Mutations in a minibinder against Toxin PIN

The target is Toxin PIN from Coriobacteriia.

Target sequence: MIVLDSSAACDIARQTEEGLAFCSLMLADEQVISCDLLRAEAVSVFRKLCRRGVMNREEAQECFVDSVAYVDKYYSIQELQDEVLSESIRLDHSSYDMFYFVLARRFGATLFTLDRKLIRLCEEQGVQCVAILENGEF

Starting binder sequence: SRFPEMIMGISEIAAEKFKGAKVEEIDEAEAATREAVEELLADYENKEEKAEMMMLLEMILSIQVHYTRLLQ

This is the structural model for those sequences.
Amino acid sequence: MIVLDSSAACDIARQTEEGLAFCSLMLADEQVISCDLLRAEAVSVFRKLCRRGVMNREEAQECFVDSVAYVDKYYSIQELQDEVLSESIRLDHSSYDMFYFVLARRFGATLFTLDRKLIRLCEEQGVQCVAILENGEF
Amino acid sequence: SRFPEMIMGISEIAAEKFKGAKVEEIDEAEAATREAVEELLADYENKEEKAEMMMLLEMILSIQVHYTRLLQ
């Protein structure tokens, strides 16, 4: 079981090197879950990329649709929010990242992310995480 | 250009060869993946793009090996 955060989902949709590496794991018949927050974050990512001229409007729309389509089941922000608030205060960590962390811990799933702070949190808290480092190590 | 299809093909090959692999099968899955990708790229003429795809292969293999060990 895989929890997909927005950084990983967007990179998969953009076919970056990191995204293609994540894609190879996801094609192996694993259930993919995430939080509804992913949808909002993906909107922000592709809007910014389009605004900066990295892609046109049609490309941004297609990448957005792809990025949110990889998830088999979405869990609501409302379902996670109480634990996320409590843990983000206790661990002094960004609340947006905490939605994916809490979901991964709750299901014993592996978190896929490119976010260095979230990777570090997973290591410190013993949550399984797959990340891609500059030298090809995770 | 076939480059986008080729890079997705590398991810698909790795997913297929590592599907259900156990730790003792890692070397076999890795070798099978390399062989299949070499065959996929055999007629690919753009040397720079081929080099990029080989670097991608190494990243994918590293991640696949790590994930296989995590599942054990």
């Amino acid at each position: 079981m895989i929890v997909l955060d927005s950084s990983a989902a967007c990179d998969i949709a953009r076919q970056t090197e990191e995204g293609l590496a994540f894609c190879s794991l996801m094609l192996a018949d694993e259930q993919v879950i995430s939080c509804d927050l992913l949808r909002a974050e993906a909107v922000s990512v592709f809007r910014k990329l389009c605004r900066r001229g990295v892609m046109n409007r049609e490309e941004a729309q297609e990448c957005f649709v792809d990025s949110v389509a990889y998830v088999d089941k979405y869990y609501s922000i409302q379902e996670l929010q109480d634990e996320v608030l409590s843990e983000s205060i206790r661990l002094d960590h960004s609340s947006y990242d905490m939605f994916y962390f809490v979901l991964a811990r709750r299901f014993g799933a592996t978190l896929f992310t490119l976010d260095r702070k979230l990777i570090r949190l997973c290591e410190e808290q013993g949550v399984q995480c797959v990340a891609i480092l500059e030298n090809g190590e995770f | 250009s076939r480059f986008p299809e080729m890079i997705m093909g590398i991810s698909e090959i790795a997913a297929e060869k590592f599907k259900g692999a156990k730790v003792e099968e890692i070397d076999e899955a890795e070798a099978a993946t390399r062989e299949a990708v070499e065959e996929l790229l055999a007629d690919y003429e753009n040397k720079e793009e081929k080099a990029e795809m080989m670097m991608l292969l190494e990243m994918i293999l590293s991640i696949q090996v790590h994930y296989t060990r995590l599942l054990q």

Nothing here has been tested at the bench: the structures and all effects on binding are computed predictions.

1. M8A/M55V underperforms the starting design in silico. In the binder, Met8 on helix 1 rests against target Cys23, while Met55 on helix 3 only grazes target Glu17. With both shortened, the binder cannot be placed reliably, so there are no new contacts to inspect. Lost packing at position 8 is a plausible cause, but the pair cannot be separated. The starting design stays as the parent.

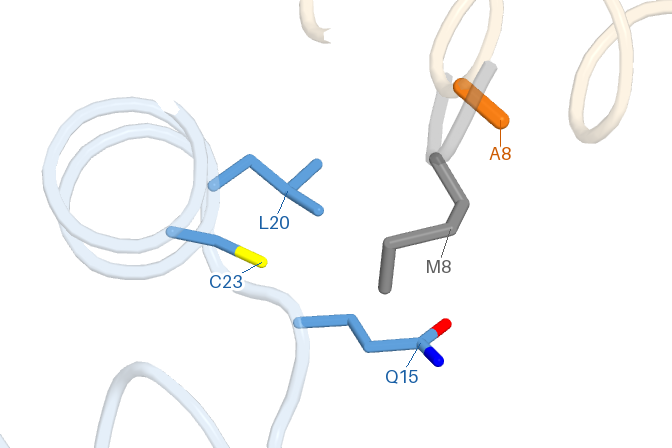
M8A near target Gln15, Leu20 and Cys23, with the old side chain in gray, the new one in orange and target residues in blue. In every panel, a dashed line is a polar contact in that particular model; a bond that most other predictions lack is treated as absent in the text.

2. M55R/H66Q is predicted to strengthen binding. On helix 3, Arg55 turns a marginal contact with target Glu17 into a salt bridge. Binder position 66 gives up its contact with target Phe138, and the glutamine instead lies against target Val130 and hydrogen-bonds to the backbone of Ala131. Either new polar interaction could be responsible, and both mutations go into the new parent.

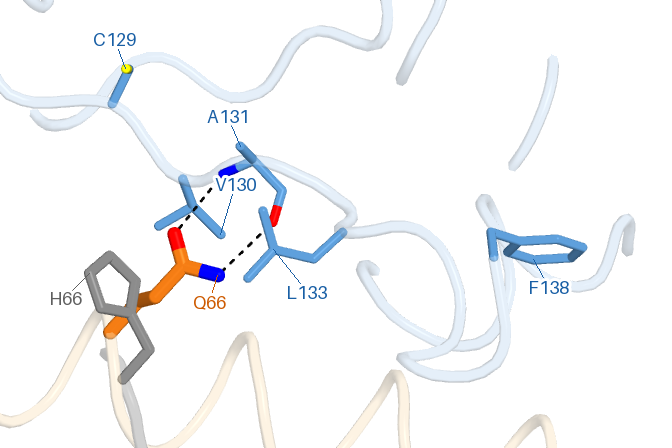
H66Q among target Val130, Ala131 and Phe138.

3. With I63A, predicted binding is improved. The binder's Ile63, on helix 3, touches target Ala21, Phe22, Leu25, Val130 and Ile132, whereas alanine reaches only Leu25. Elsewhere, binder Ser11 gains hydrogen bonds to target Leu20 and Ser24, though binder Arg55 loses its salt bridge. Perhaps the smaller side chain lets the helices settle more comfortably against the target. Ala63 is carried forward.

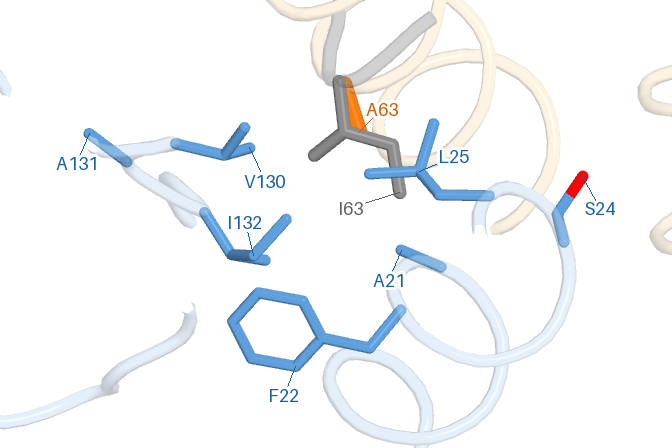
I63A facing target Ala21, Phe22, Leu25, Val130 and Ile132.

4. A14H brings a large predicted loss. Alanine and histidine alike only brush target Ser24 from this helix 1 position, but binder Ser11, a turn away, loses its hydrogen bonds to target Leu20 and Ser24 along with its packing. That suggests the bulky ring disturbs the seating of the helix while adding nothing of its own.

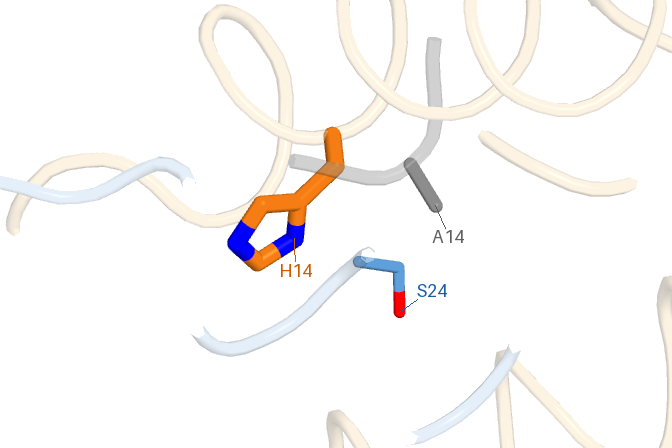
A14H beside target Ser24.

5. E12Y/Q66L is expected to hurt binding considerably. The binder's Glu12 lies just within reach of target Leu27, and tyrosine there finds no lasting partner. Binder Leu66 makes hydrophobic contact with target Val130 and Phe138, but its side chain cannot hydrogen-bond to the Ala131 backbone. That missing bond may contribute, although the tyrosine could share the blame.

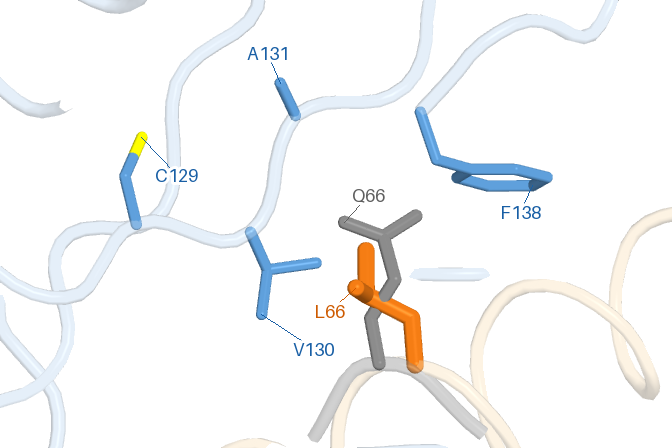
Q66L with target Val130, Ala131 and Phe138.

6. Q66V on its own reduces predicted binding. The valine leans on target Phe138, and the hydrogen bond to the backbone of target Ala131 again disappears. Since nothing else is mutated, this is cleaner evidence that the glutamine's amide is worth more here than a little extra hydrophobic contact. The parent keeps Gln66.

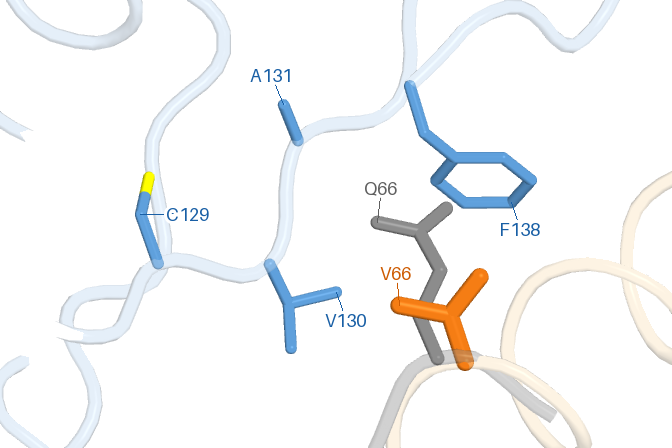
Q66V next to target Cys129, Val130, Ala131 and Phe138.

7. Y67R is predicted to weaken binding. The binder's Tyr67, late in helix 3, nestles among target Ile2, Leu25, Glu30, Thr110, Phe112 and Val130. Arginine forms a salt bridge with Glu30 and a hydrogen bond to Thr110, but loses touch with Ile2, Phe112 and Val130. In this largely hydrophobic pocket, a charge pair apparently cannot make up for a broad aromatic ring.

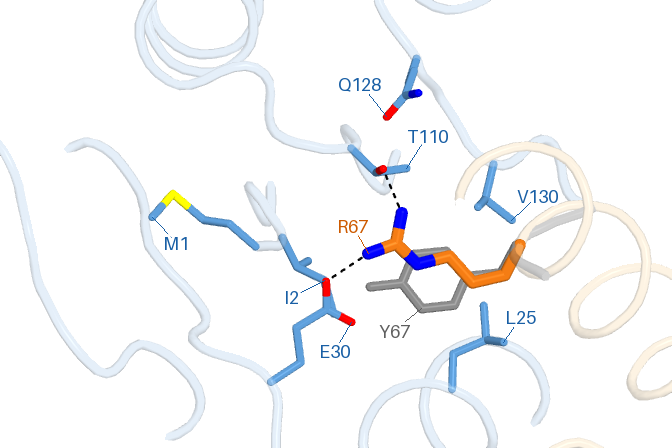
Y67R among target Ile2, Leu25, Glu30, Thr110 and Val130.

8. A63K underperforms the parent by a wide margin in silico. Binder Ala63 sits against target Leu25, and with lysine there the complex has no dependable arrangement. A long, charged side chain is probably hard to fit in this nonpolar spot, where even isoleucine fares worse than alanine.

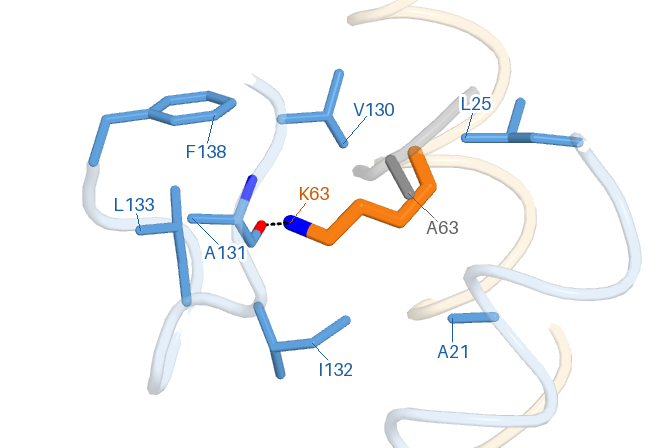
A63K near target Ala21, Leu25, Val130 and Ile132.

9. S11A gives a predicted gain. Removing this helix 1 hydroxyl costs the hydrogen bond to the backbone of target Leu20, yet the alanine still rests on target Ser24 and bonds to it through its own backbone. The contacts alone do not explain the gain. Alanine favors helices and is cheaper to bury than serine, which may be the reason. Ala11 joins the parent.

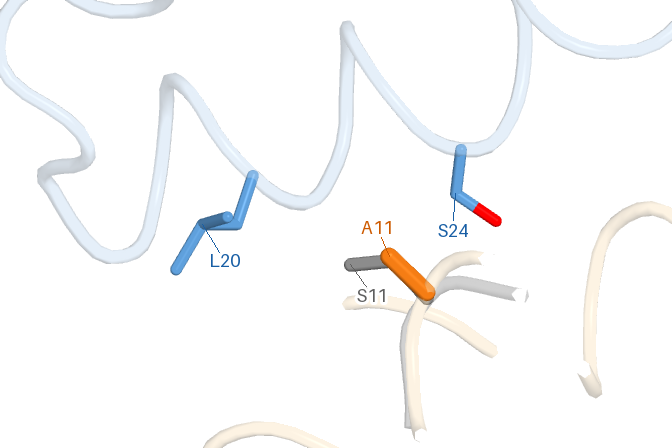
S11A alongside target Leu20 and Ser24.

10. For E12D/A63V, predicted binding is reduced. The shorter binder Asp12 nearly loses the glutamate's contact with target Leu27, while binder Val63 extends beyond target Leu25 to Ala21 and Val130. Backbone hydrogen bonds from binder Ala11 to target Ser24 and from binder Leu70 to target Gln128 vanish. This fits a preference for a small residue at 63, though the aspartate may also matter.

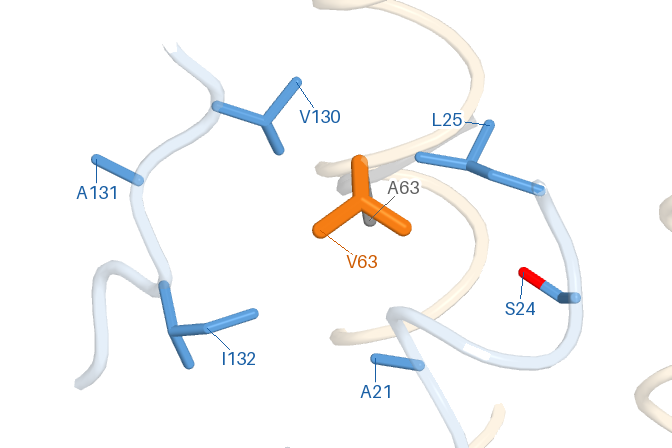
A63V opposite target Ala21, Leu25 and Val130.

11. S62E/Y67R is predicted to weaken binding sharply. Binder Ser62 has no persistent contact, and glutamate there only skims target Leu133. Binder Arg67 again pairs with target Glu30 and bonds to Thr110, at the expense of most of the tyrosine's packing. The drop is larger than for Y67R alone, but the parent has changed too, so the difference cannot be pinned on S62E.

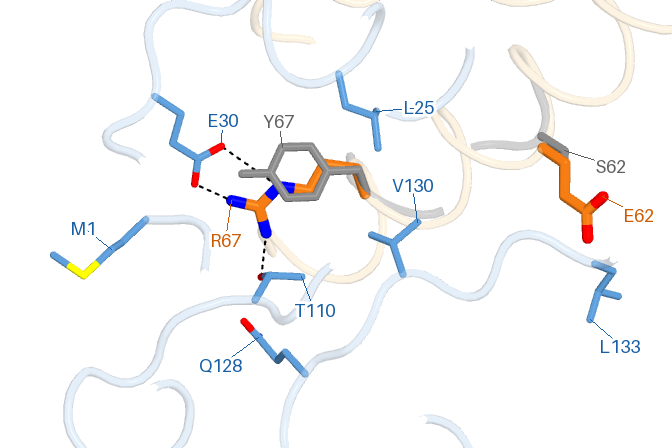
S62E/Y67R with target Leu25, Glu30, Thr110, Val130 and Leu133.

12. A11R/Q64E produces a large predicted loss. In the parent, Ala11 lies against target Ser24, while the binder's Gln64 on helix 3 hydrogen-bonds to that serine's side chain and backbone and contacts target Leu25. The variant yields no trustworthy binding geometry. Arginine may be too big for the site, and glutamate lacks the amide's hydrogen-bond donor, so either could be at fault.

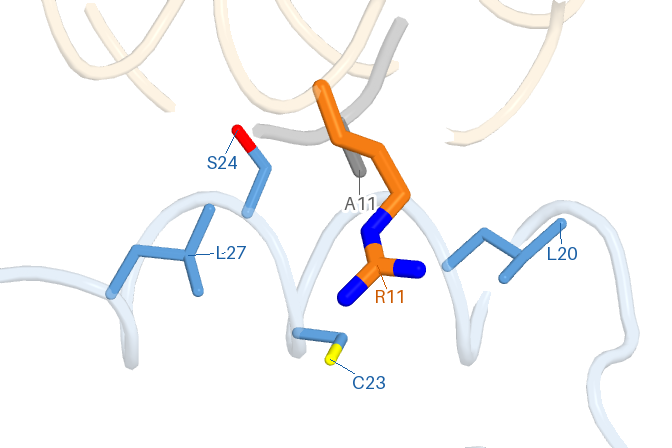
A11R near target Leu20, Cys23, Ser24 and Leu27.

13. Y67N greatly reduces predicted binding. Of the target residues surrounding the tyrosine, asparagine reaches only Leu25, and binder Leu70 loses its backbone hydrogen bond to target Gln128. A short polar side chain presumably leaves the pocket mostly empty, without even the salt bridge that arginine offers in return.

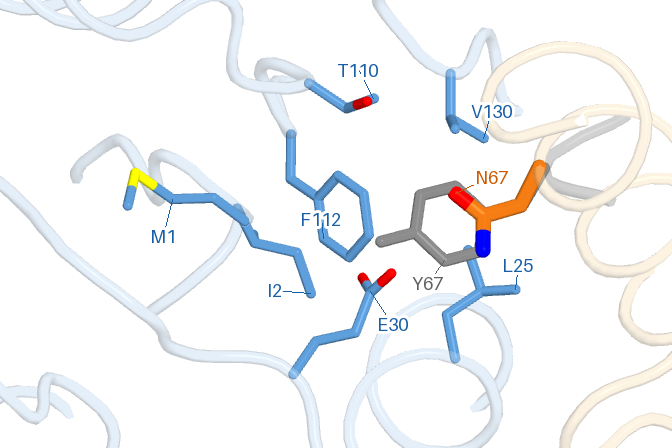
Y67N among target Ile2, Leu25, Glu30, Thr110, Phe112 and Val130.

14. A14R/Q64S underperforms badly in silico. Binder Arg14 gains a hydrogen bond to the backbone of target Ser24 and lies along Ser24 and Leu25. Binder Ser64, however, loses the glutamine's hydrogen bonds and hardly reaches Leu25, and binder Ala11 no longer bonds to Ser24. The arginine's new contacts seem unable to replace those of Gln64, and its bulk may be a liability too.

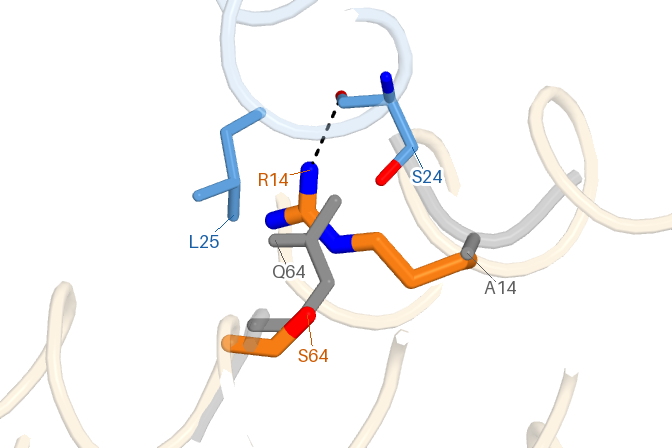
A14R/Q64S around target Ser24 and Leu25.

15. Q64F is expected to hurt a great deal. Phenylalanine covers target Ser24 and Leu25 but cannot reproduce the amide's hydrogen bonds, and the backbone bonds made by binder Ala11 and Leu70 also go. This variant isolates position 64 and suggests that filling the space is no substitute for satisfying the polar groups of target Ser24.

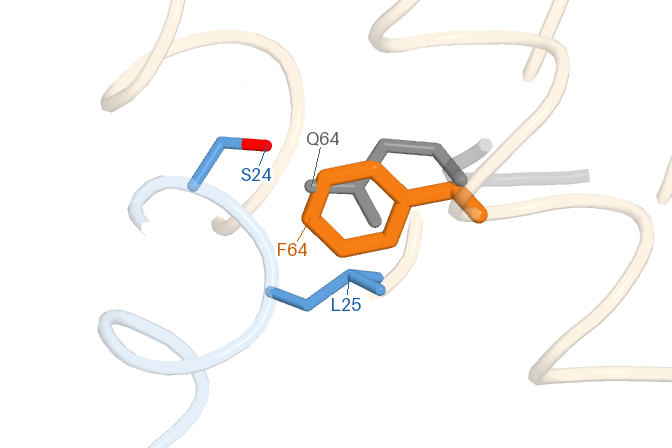
Q64F against target Ser24 and Leu25.

16. With L56Y/Q64T, predicted binding is much reduced. On helix 3, Tyr56 meets target Glu17 and Leu20 just as leucine does. Binder Thr64 still touches target Leu25 and bonds to the Ser24 side chain, but not to its backbone. The salt bridge from binder Arg55 to target Glu17 returns without rescuing the variant. Threonine may simply be too short, although a cost from the tyrosine cannot be excluded.

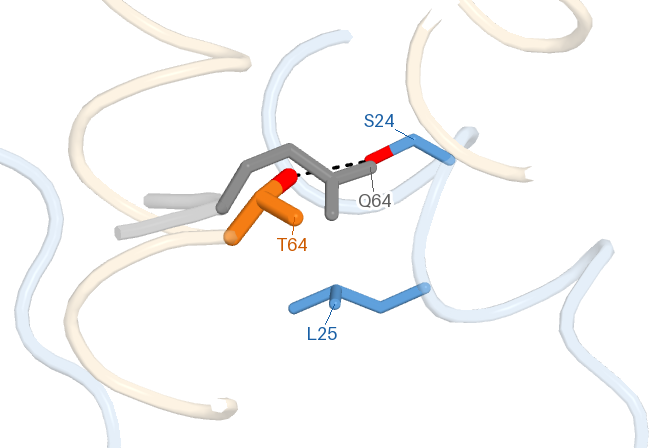
Q64T beside target Ser24 and Leu25.

17. M59V outperforms the parent in silico. The binder's Met59, on helix 3, stretches across target Glu17, Glu18, Ile132 and Glu134, while valine touches only Glu17. A close approach between binder Glu52 and target Glu17, both negatively charged, also disappears. Relief of that repulsion, or having a less flexible side chain to immobilize, may outweigh the lost packing. Val59 is kept in the new parent.

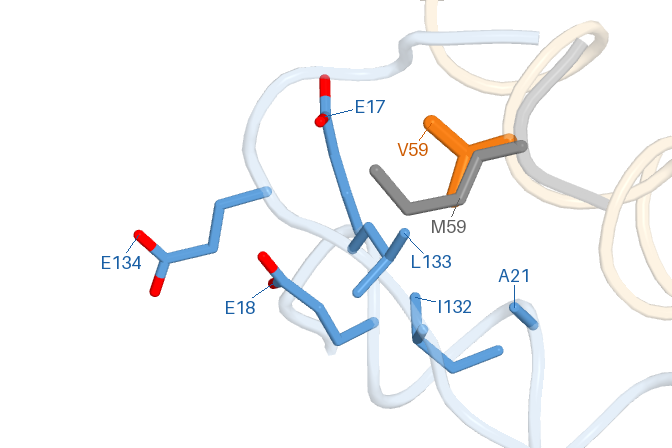
M59V with target Glu17, Glu18, Ile132 and Glu134.

18. V59P comes out as a predicted loss. Proline still contacts target Glu17, but binder Leu56 parts from target Leu20 and binder Gln66 from target Val130. A new hydrogen bond from binder Tyr67 to target Glu30 does not compensate. Proline lacks the backbone NH that a helix relies on, so it likely distorts helix 3.

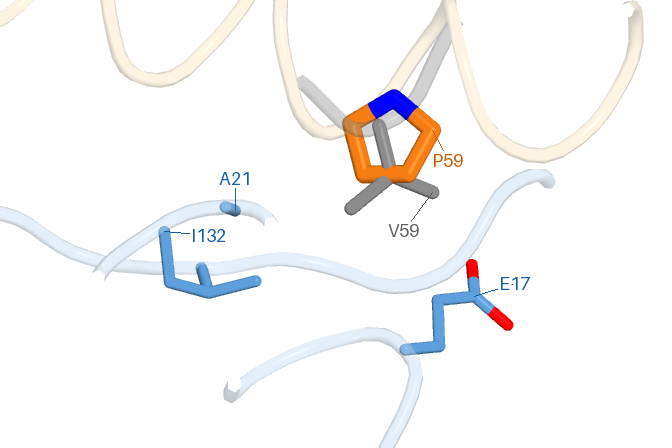
V59P near target Glu17, Ala21 and Ile132.

The best design overall is variant 17, which carries S11A/M55R/M59V/I63A/H66Q. It far outperforms the starting design in silico, and its interface is modelled with confidence.

Final binder sequence: SRFPEMIMGIAEIAAEKFKGAKVEEIDEAEAATREAVEELLADYENKEEKAEMMRLLEVILSAQVQYTRLLQ

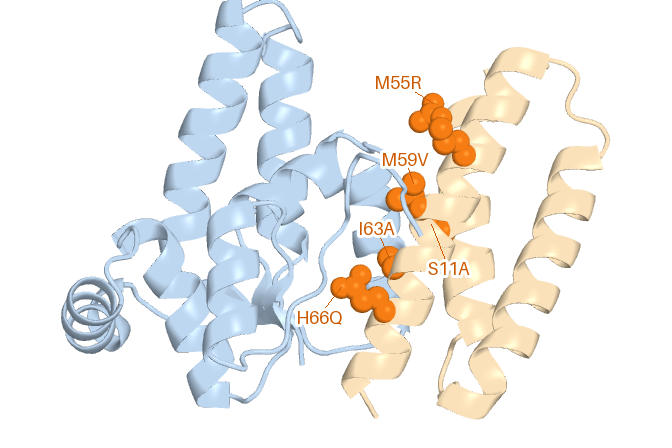
The final complex, with the target in pale blue, the binder in pale orange and side chains that differ from the start as orange spheres.

For this target, the predictions favor a binder anchored by Gln64, Gln66 and Tyr67 on helix 3. Position 64 needs an amide long enough to bond with both the side chain and backbone of target Ser24. Position 66 does best with glutamine reaching the backbone of target Ala131, and position 67 with an aromatic ring against target Leu25, Thr110, Phe112 and Val130. Around these, binder Ile7, Met8, Leu56 and Ile60 provide hydrophobic cover for target Leu20, Ala21 and Cys23, and binder Glu12 and Ala15 meet target Leu27, though none of those binder positions is tested alone.

Elsewhere on the binder, the predictions favor small side chains: alanine at 11, 14 and 63, and valine at 59. Arg55 is retained, but its own contribution is unresolved and its salt bridge is absent from the final model. The changes to avoid are added bulk where the helices approach target Ser24 and Leu25, hydrophobic replacements for the anchoring glutamines, nonaromatic polar residues at 67 and proline within helix 3. More contacts do not reliably mean better predicted binding here, since several of the gains come from trimming a side chain.